A nanobody against Shewanella DsrE

The surface covered by this nanobody lay on the sulfur reduction protein DsrE from Shewanella, shown here as what may be a single domain. It ran from a helix bearing lysine, aspartate and phenylalanine side chains, across a leucine-tyrosine-proline loop, to a short strand. All structures and changes in binding described here were computed, and none was measured.

Target sequence: MKQIAVIFRTAPHRNGKAREGLEFALLAANLDQQVSLIFLDEGIFNLLAAQQPELIGNKDYIASFKAVDFYDIEPVLVAEEALAKFSLTQADLLYPASVSNAASIQQHLQSVDEVLVF

Starting nanobody: QVQLVESGGGLVQAGGSLRLSCAASGSTLIAYIMGWYRQAPGKQREVVATSYLKMSPSYADSVKGRFTISRDNDKNTVDLQMNNLKPEDTADYYCRAVIIDSSGTRVKYWGQGTQVTVSS

The two are predicted to dock like this:
């Protein structure tokens, strides 16, 4: 069993990378890998996508995050500095994630076997 | 700490109905996610239905149209109305909650389970 961290750095509507990252995470978890999700930079908007349906080519994108609940995907982290940069708080999120500082995220990434960035 | 206690399980004939209830105690924080999982003997635990604070509920394909999840935030409870029950619905049913604590940390809780048996 590999431990795999999937980092989301891009918004859901920008270029399809967020969708690819989510699909990879679900596939890896289905193949019994231990998957964690980390949201950095503009990637934090993946946790808000249903509030902006006109910005999403597929209005089911936030519903796709419901599939995360079918698997034991943990942890789910969101960078506190990214939230602050965009004047958001944890209460703005539609999908629950642990607010984490840069040191905690770095420590988690050092503990996993593989890191993929989307 | 938060404790989840399930109730409402039992023996029912195929085609019948049951209503499961899960009460959360030990916290005034409203859960972002409350849901029901089930596990039949020798099988993997699977999600049955999930209630979200800010999104519409989600259901496993095998229960869509037959099961309805609802929550009461004032009582900190989540219910699962199960209609048109089938023998394959026989399982231990577990309540689950995801809470964001005062430190901003995502925390998951499980109940002890309640048995549902559907006879043919």
């Amino acid at each position: 069993m590999k431990q795999i961290a999937v980092i989301f750095r891009t918004a859901p509507h920008r270029n399809g990378k967020a969708r690819e990252g989510l699909e990879f995470a679900l596939l890896a978890a289905n193949l019994d890998q231990q998957v964690s999700l980390i949201f950095l930079d503009e990637g934090i908007f993946n946790l808000l996508a249903a509030q902006q349906p006109e910005l999403i080519g597929n209005k089911d994108y936030i519903a796709s995050f419901k599939a995360v609940d079918f698997y034991d995907i943990e942890p789910v982290l969101v960078a506190e500095e990214a939230l602050a940069k965009f004047s958001l708080t944890q209460a703005d999120l539609l999908y629950p994630a642990s607010v984490s500082n840069a040191a905690s995220i770095q420590q988690h990434l050092q503990s996993v076997d593989e890191v993929l960035v989307f | 700490q938060v404790q989840l206690v399930e109730s409402g399980g039992g023996l029912v004939q195929a085609g019948g109905s049951l209503r499961l209830s899960c009460a959360a105690s030990g916290s005034t924080l409203i859960a972002y996610i409350m849901g029901w999982y089930r596990q039949a003997p020798g099988k993997q635990r699977e999600v049955v239905a999930t209630s979200y604070l800010k999104m519409s509920p989600s259901y496993a394909d095998s229960v869509k149209g037959r099961f309805t999840i609802s929550r009461d935030n004032d009582k900190n409870t989540v219910d699962l109305q199960m209609n048109n029950l089938k023998p394959e619905d026989t399982a231990d049913y577990y309540c689950r909650a995801v809470i964001i604590d005062s430190s901003g940390t995502r925390v998951k809780y499980w109940g002890q389970g309640t048995q549902v048996t559907v006879s043919s």

Residues were numbered sequentially along each chain, not by an antibody scheme. The binder's CDR1 and CDR3 loops met around target Pro96, while CDR2 faced target Lys66 and Asp69. Each mutant was compared with the parent sequence, the best design up to that point.

The predicted binding call for R96P/I100R, both in CDR3, was a large loss. Binder Arg96 had only grazed target Asp69, while Ile100 had rested against target Gln90 and Pro96. The mutant could not be placed reliably on the target. Proline may have distorted the loop, or arginine may have suited the nonpolar ring poorly.

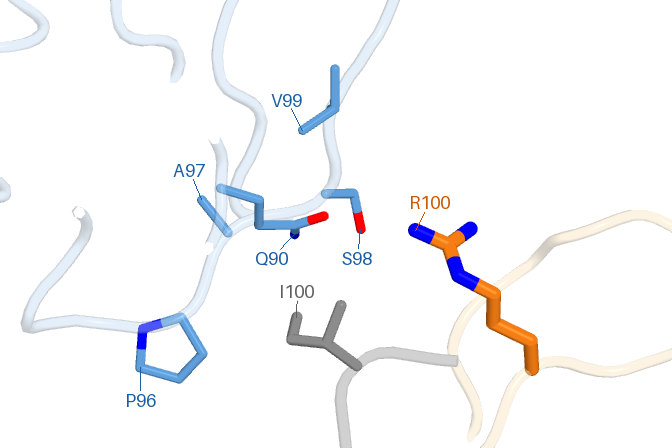
I100R near target Gln90 and Pro96, with the mutant laid onto the parent's pose, the old side chain gray, the new one orange and target residues blue. Here and below, any dashes link polar atoms that lie close in one sampled model; some don't hold up in repeat predictions, and the text doesn't count them.

Mutant Y32R/I33L, in CDR1, was predicted to be affinity-lowering. Binder Arg32 kept the tyrosine's contact with target Pro96 and added a hydrogen bond to the target's Leu93 backbone. Leu33, however, lost the isoleucine's hold on that proline, suggesting that side-chain branching mattered there.

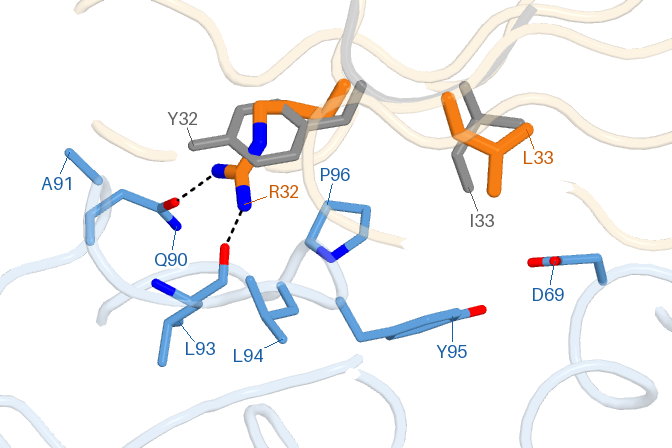
Y32R/I33L with target Asp69, Leu93 and Pro96.

Mutant I33H/M55V, modelled against the target, showed a loss in affinity. Binder His33 also gave up target Pro96, and in CDR2 the valine touched target Gln51 where the methionine had touched Lys66. Both replacements of Ile33 had thus left the proline, though neither was tested alone.

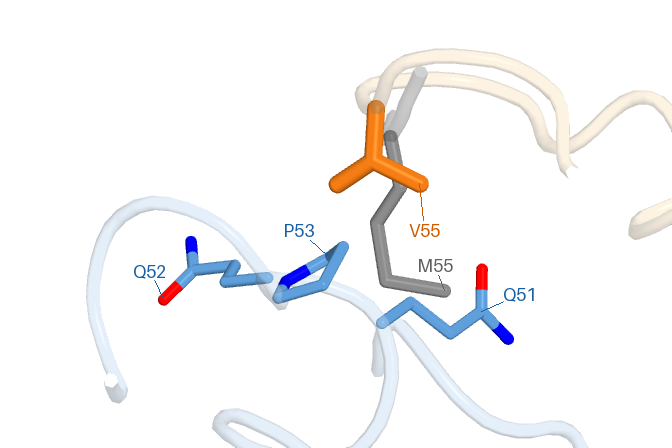
M55V near target Gln51, with the old binder laid onto the new pose.

Within the binder, the Y32I/K54L change greatly decreased predicted affinity. Binder Tyr32 had lain against target Pro96, and Lys54 in CDR2 had touched target Leu94 and hydrogen-bonded to the Ala91 backbone. No trustworthy complex emerged, so the contacts could not say which mutation was responsible.

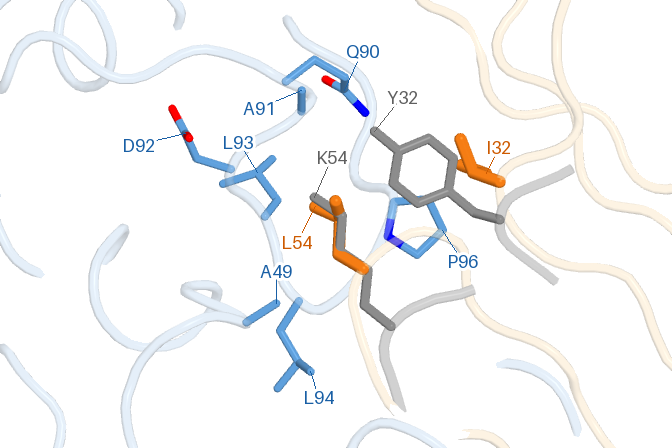
Y32I/K54L with target Ala91, Leu94 and Pro96.

With P57V/I100G, the binder was expected to bind much less readily. Position 57 in CDR2 merely brushed target Lys66 before and after. Glycine at binder position 100 had no side chain to cover target Gln90 and Pro96, the likelier cause, and the hydrogen bonds from binder Tyr37 and Tyr52 to target Asp69 disappeared too.

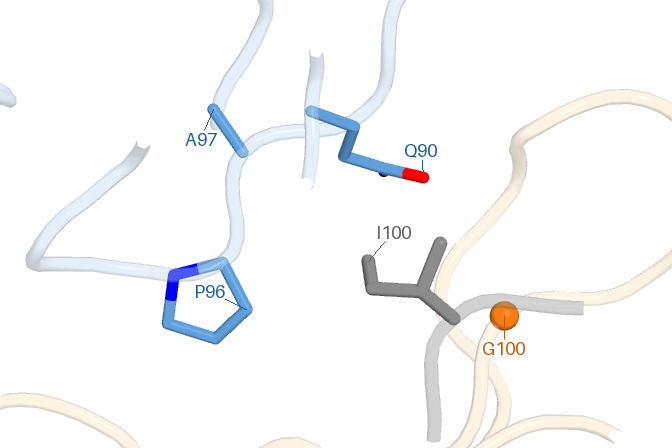
I100G with target Gln90, Pro96 and Ala97.

The computed call for Y52I/S58V, both in CDR2, was a large loss. Binder Tyr52 had lain across target Lys66 and Asp69, hydrogen-bonding to the latter, whereas Ser58 had scarcely reached the lysine. The mutant's position was uncertain, perhaps because isoleucine could not replace the flat ring.

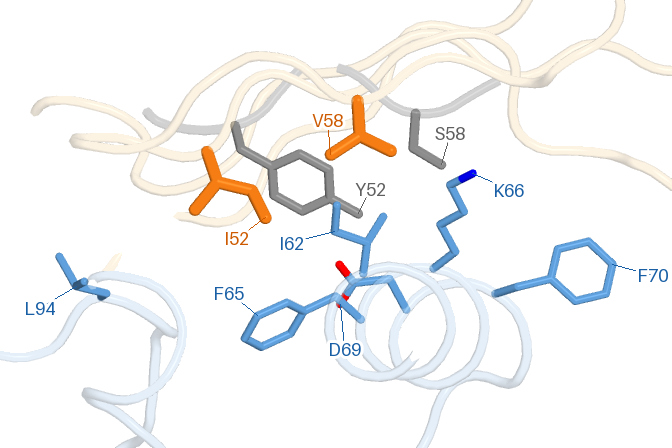
Y52I/S58V with target Lys66, Asp69 and Phe70.

Mutant S56V/G104N was classed as affinity-lowering in the prediction. Binder Ser56 in CDR2 had hydrogen-bonded to target Lys66 through both backbone and side chain, and valine made no lasting contact. In CDR3, Asn104 kept the backbone pairing with target Val99 and leaned on Val99 and Gln90, but lost glycine's hydrogen bond to Gln90. The branched valine may have fitted its loop badly.

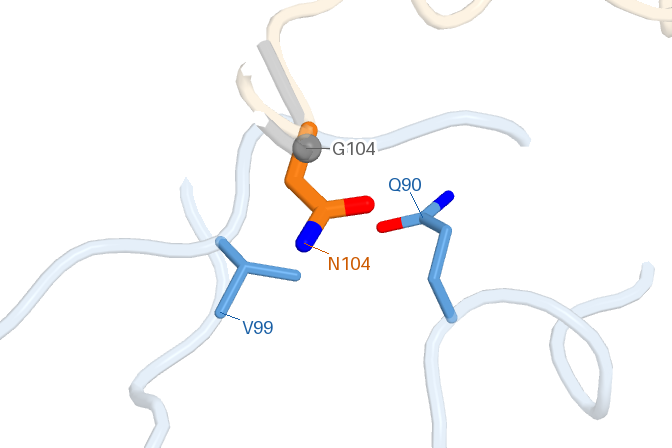
G104N with target Gln90 and Val99.

Mutant Y32R/K54L showed essentially no change in computed affinity, and the parent sequence was retained. Binder Arg32 stayed on target Pro96 and hydrogen-bonded to the backbone of Leu93 and Leu94. Binder Leu54 still touched target Leu94 but could not bond to Ala91. Since Y32I/K54L differed only at position 32, arginine was clearly favored over isoleucine in this background, plausibly because it could reach the backbone carbonyls.

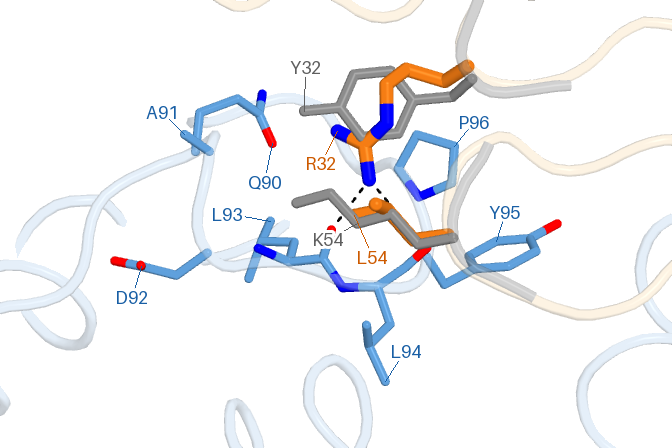
Y32R/K54L with target Ala91, Leu93, Leu94 and Pro96.

The Y52V/S58N change sharply decreased the binder's modelled affinity. Again the ring spanning target Lys66 and Asp69 was removed, and again no dependable pose was found. A different substitution at the marginal binder position 58 had given the same result, which pointed toward Tyr52.

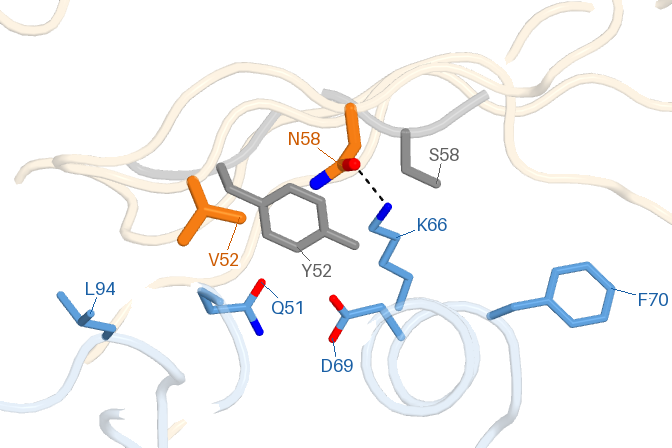
Y52V/S58N with target Lys66, Asp69 and Phe70.

Carrying Y52Q/K108N, the binder was predicted to bind far less readily. Glutamine offered hydrogen bonding without a ring, and asparagine removed the charge with which Lys108 in CDR3 had paired with target Asp72 and Glu74. No convincing arrangement was obtained, so the effects could not be separated.

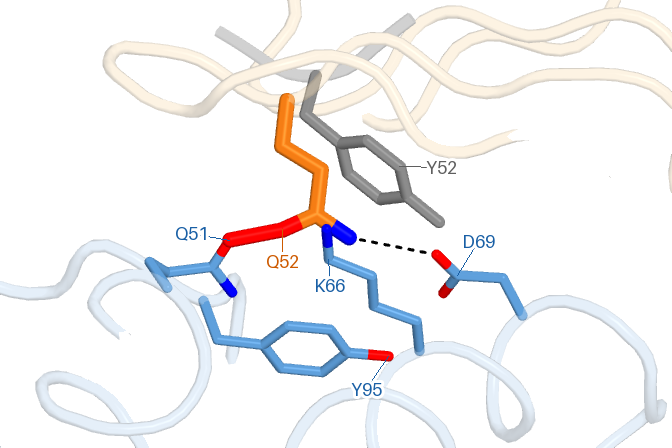
Y52Q with target Lys66, Asp69 and Tyr95.

For R96L/R106K, both in CDR3, the predicted call was a large loss. Binder Arg106 had formed a salt bridge with target Glu74, lain along Val76, Ala97 and Ser98, and hydrogen-bonded to the Pro96 backbone. Lysine stayed near target Ser98 but turned to Asp69 and Tyr95, while binder Leu96 made no stable contact. Keeping the charge at 106 did not keep the contacts, probably because lysine lacks arginine's broad, flat end group.

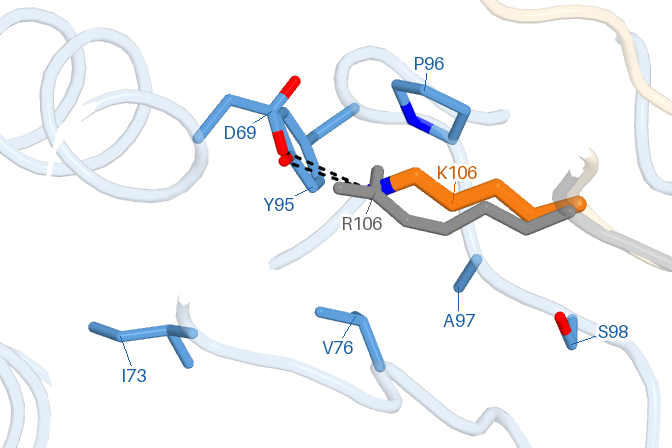
R106K with target Asp69, Tyr95, Pro96 and Ser98.

Mutant Y32R/V98I was predicted to be affinity-enhancing and became the parent sequence. Binder Arg32 again added a hydrogen bond to the target's Leu93 backbone while covering Pro96, and the intact Ile33 gained contact with target Tyr95. In CDR3, Ile98 touched target Pro96 more lightly than valine had, so its contacts did not explain the gain. Arg32 may have helped here because binder Ile33 and Lys54 were both preserved.

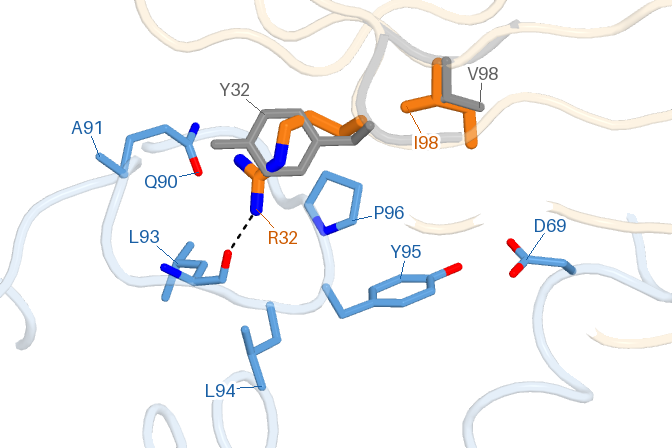
Y32R/V98I with target Asp69, Leu93, Tyr95 and Pro96.

Mutant S56G/G104Q showed a gain in modelled affinity and was carried forward. Binder Gly56 kept the backbone hydrogen bond to target Lys66 that valine had lost, suggesting that the serine hydroxyl was dispensable. Binder Gln104 gave up the bond to target Gln90 but kept the backbone pairing with Val99 and laid its side chain against it. Binder Tyr52 also gained contact with target Tyr95.

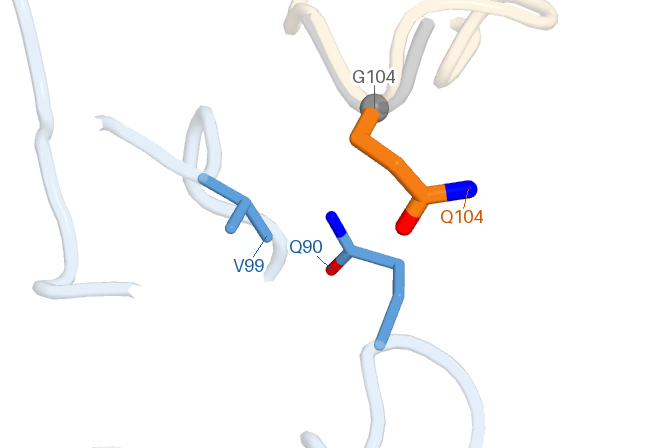
G104Q with target Gln90 and Val99.

Within this new parent, the M55G/Q104G change greatly decreased predicted affinity. Binder Met55 had by now settled against target Leu94 and Tyr95, and glycine left them. Binder Gly104 recovered its bond to target Gln90 but lost side-chain contact with Val99. Binder Tyr52 also lost part of its grip, suggesting that Met55 had helped to support CDR2.

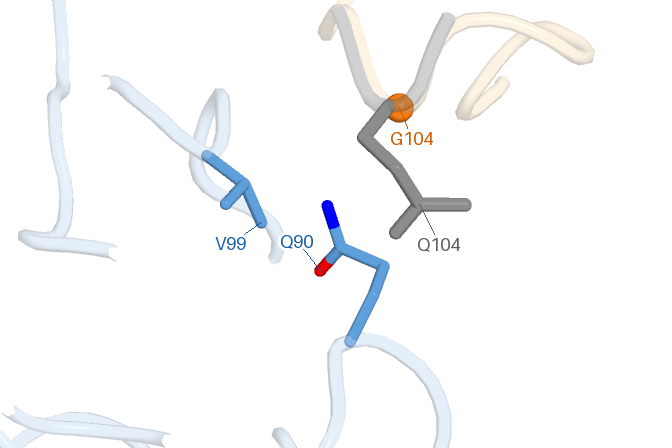
Q104G with target Gln90 and Val99.

With Y52F/Y59Q, both in CDR2, the binder was expected to bind about as before, and neither mutation was kept. Binder Phe52 still covered target Lys66, Asp69 and Tyr95 without the tyrosine's hydrogen bonds, while binder Thr50 picked up a bond to Asp69. Position 59 lost only a faint contact with target Phe70. The ring at 52 seemed to matter more than its hydroxyl.

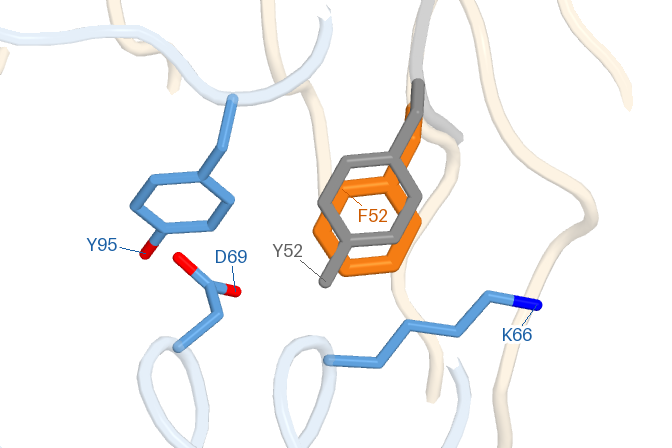
Y52F with target Lys66, Asp69 and Tyr95.

The computed call for Y52R/Q104F was a large loss. Binder Arg52 formed a salt bridge with target Asp69, but it brought positive charge close to Lys66 and left Tyr95. Binder Gly56 lost its bond to that lysine, and binder Arg96 lost the salt bridge it had acquired with Asp69. Since Phe104 preserved the contacts with target Val99, position 52 was the likelier cause.

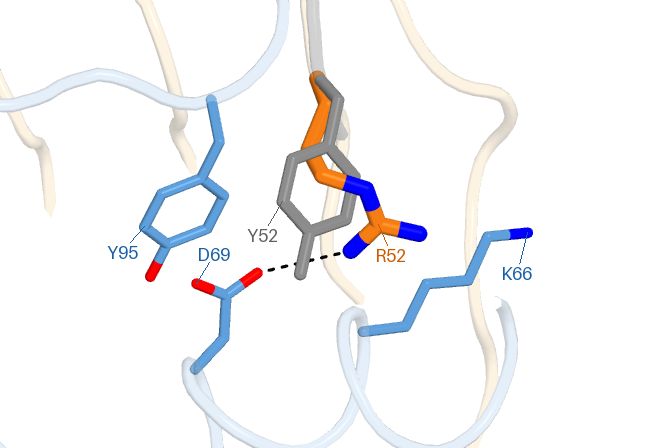
Y52R with target Lys66, Asp69 and Tyr95.

Mutant M55L/K108L was classed as affinity-enhancing in the prediction and became the parent sequence. Binder Leu55 kept contact with target Leu94, though not Tyr95. Binder Leu108 still lay against target Glu74 without the salt bridges to it and Asp72, and Arg106 gained contact with target Pro96. The contacts explained little of the gain, but exposed salt bridges often contribute little because water competes for the charges.

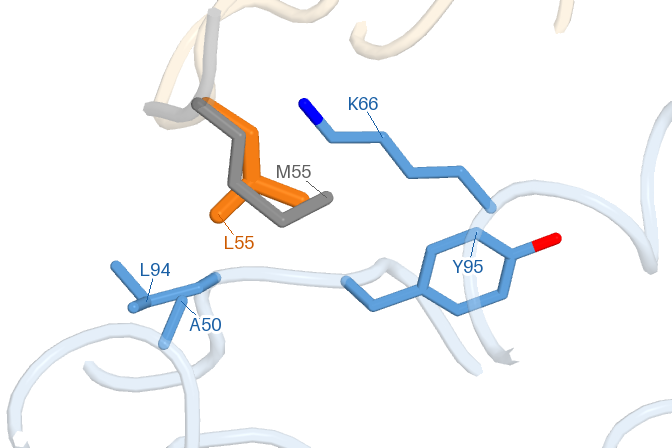
M55L with target Lys66, Leu94 and Tyr95.

Mutant T50R/Y52W, in CDR2, showed a large loss in predicted affinity. Where threonine had hardly reached target Asp69, binder Arg50 formed a salt bridge with it and bonded to the Lys66 backbone. Yet binder Trp52 touched only target Lys66, and binder Leu55 left target Leu94. The bulkier pair probably crowded the site.

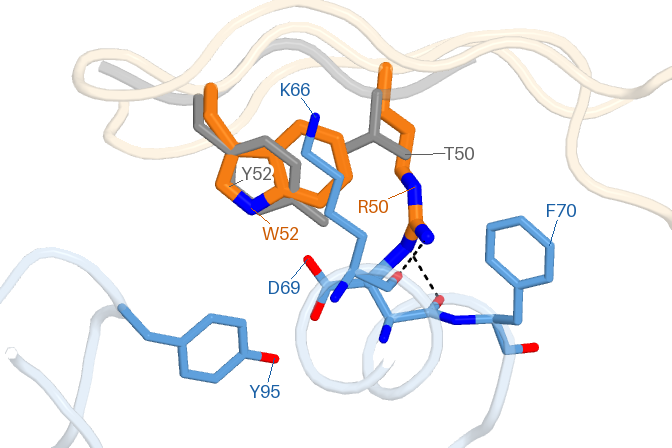
T50R/Y52W with target Lys66, Asp69 and Tyr95.

The best design overall therefore carried Y32R/M55L/S56G/V98I/G104Q/K108L. It was predicted to bind far better than the starting nanobody, with a confidently modelled interface.

Final nanobody: QVQLVESGGGLVQAGGSLRLSCAASGSTLIARIMGWYRQAPGKQREVVATSYLKLGPSYADSVKGRFTISRDNDKNTVDLQMNNLKPEDTADYYCRAIIIDSSQTRVLYWGQGTQVTVSS

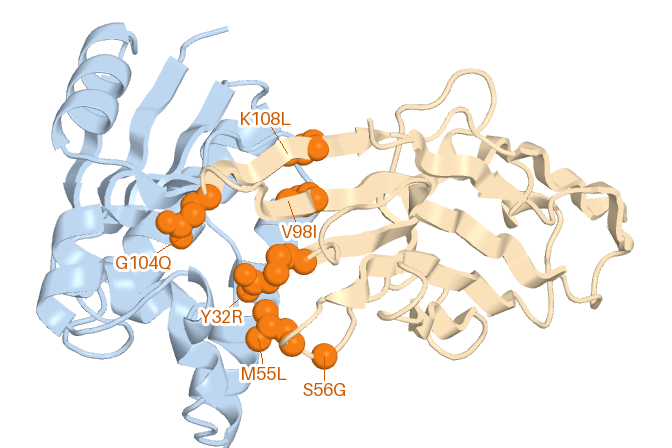
The whole final complex, with the target pale blue, the binder pale orange and side chains that differ from the start as orange spheres.

Because mutations came in pairs, the preferences at single positions remained inferences. The predictions favored surrounding target Pro96 with binder Ile33 and Ile100, together with an arginine at 32 that could also bond to the loop's backbone. Over target Lys66, Asp69 and Tyr95, they favored a six-membered aromatic ring at binder position 52, either tyrosine or phenylalanine. Nearby, they favored glycine at 56, leucine at 55 against target Leu94, and Lys54 reaching the Ala91 backbone. The binder's framework residues Tyr37 and Val47, never varied, met target Asp69 and Phe70.

Along the target's strand, the predictions favored glutamine at binder position 104, paired with Val99, and arginine at 106, reaching from Ser98 to Glu74, while position 108 needed no charge. They disfavored stripping the side chains from binder positions 55 and 100, placing valine at 56, putting aliphatic, polar, charged or oversized residues at 52, and pursuing salt bridges to target Asp69 at the expense of close packing.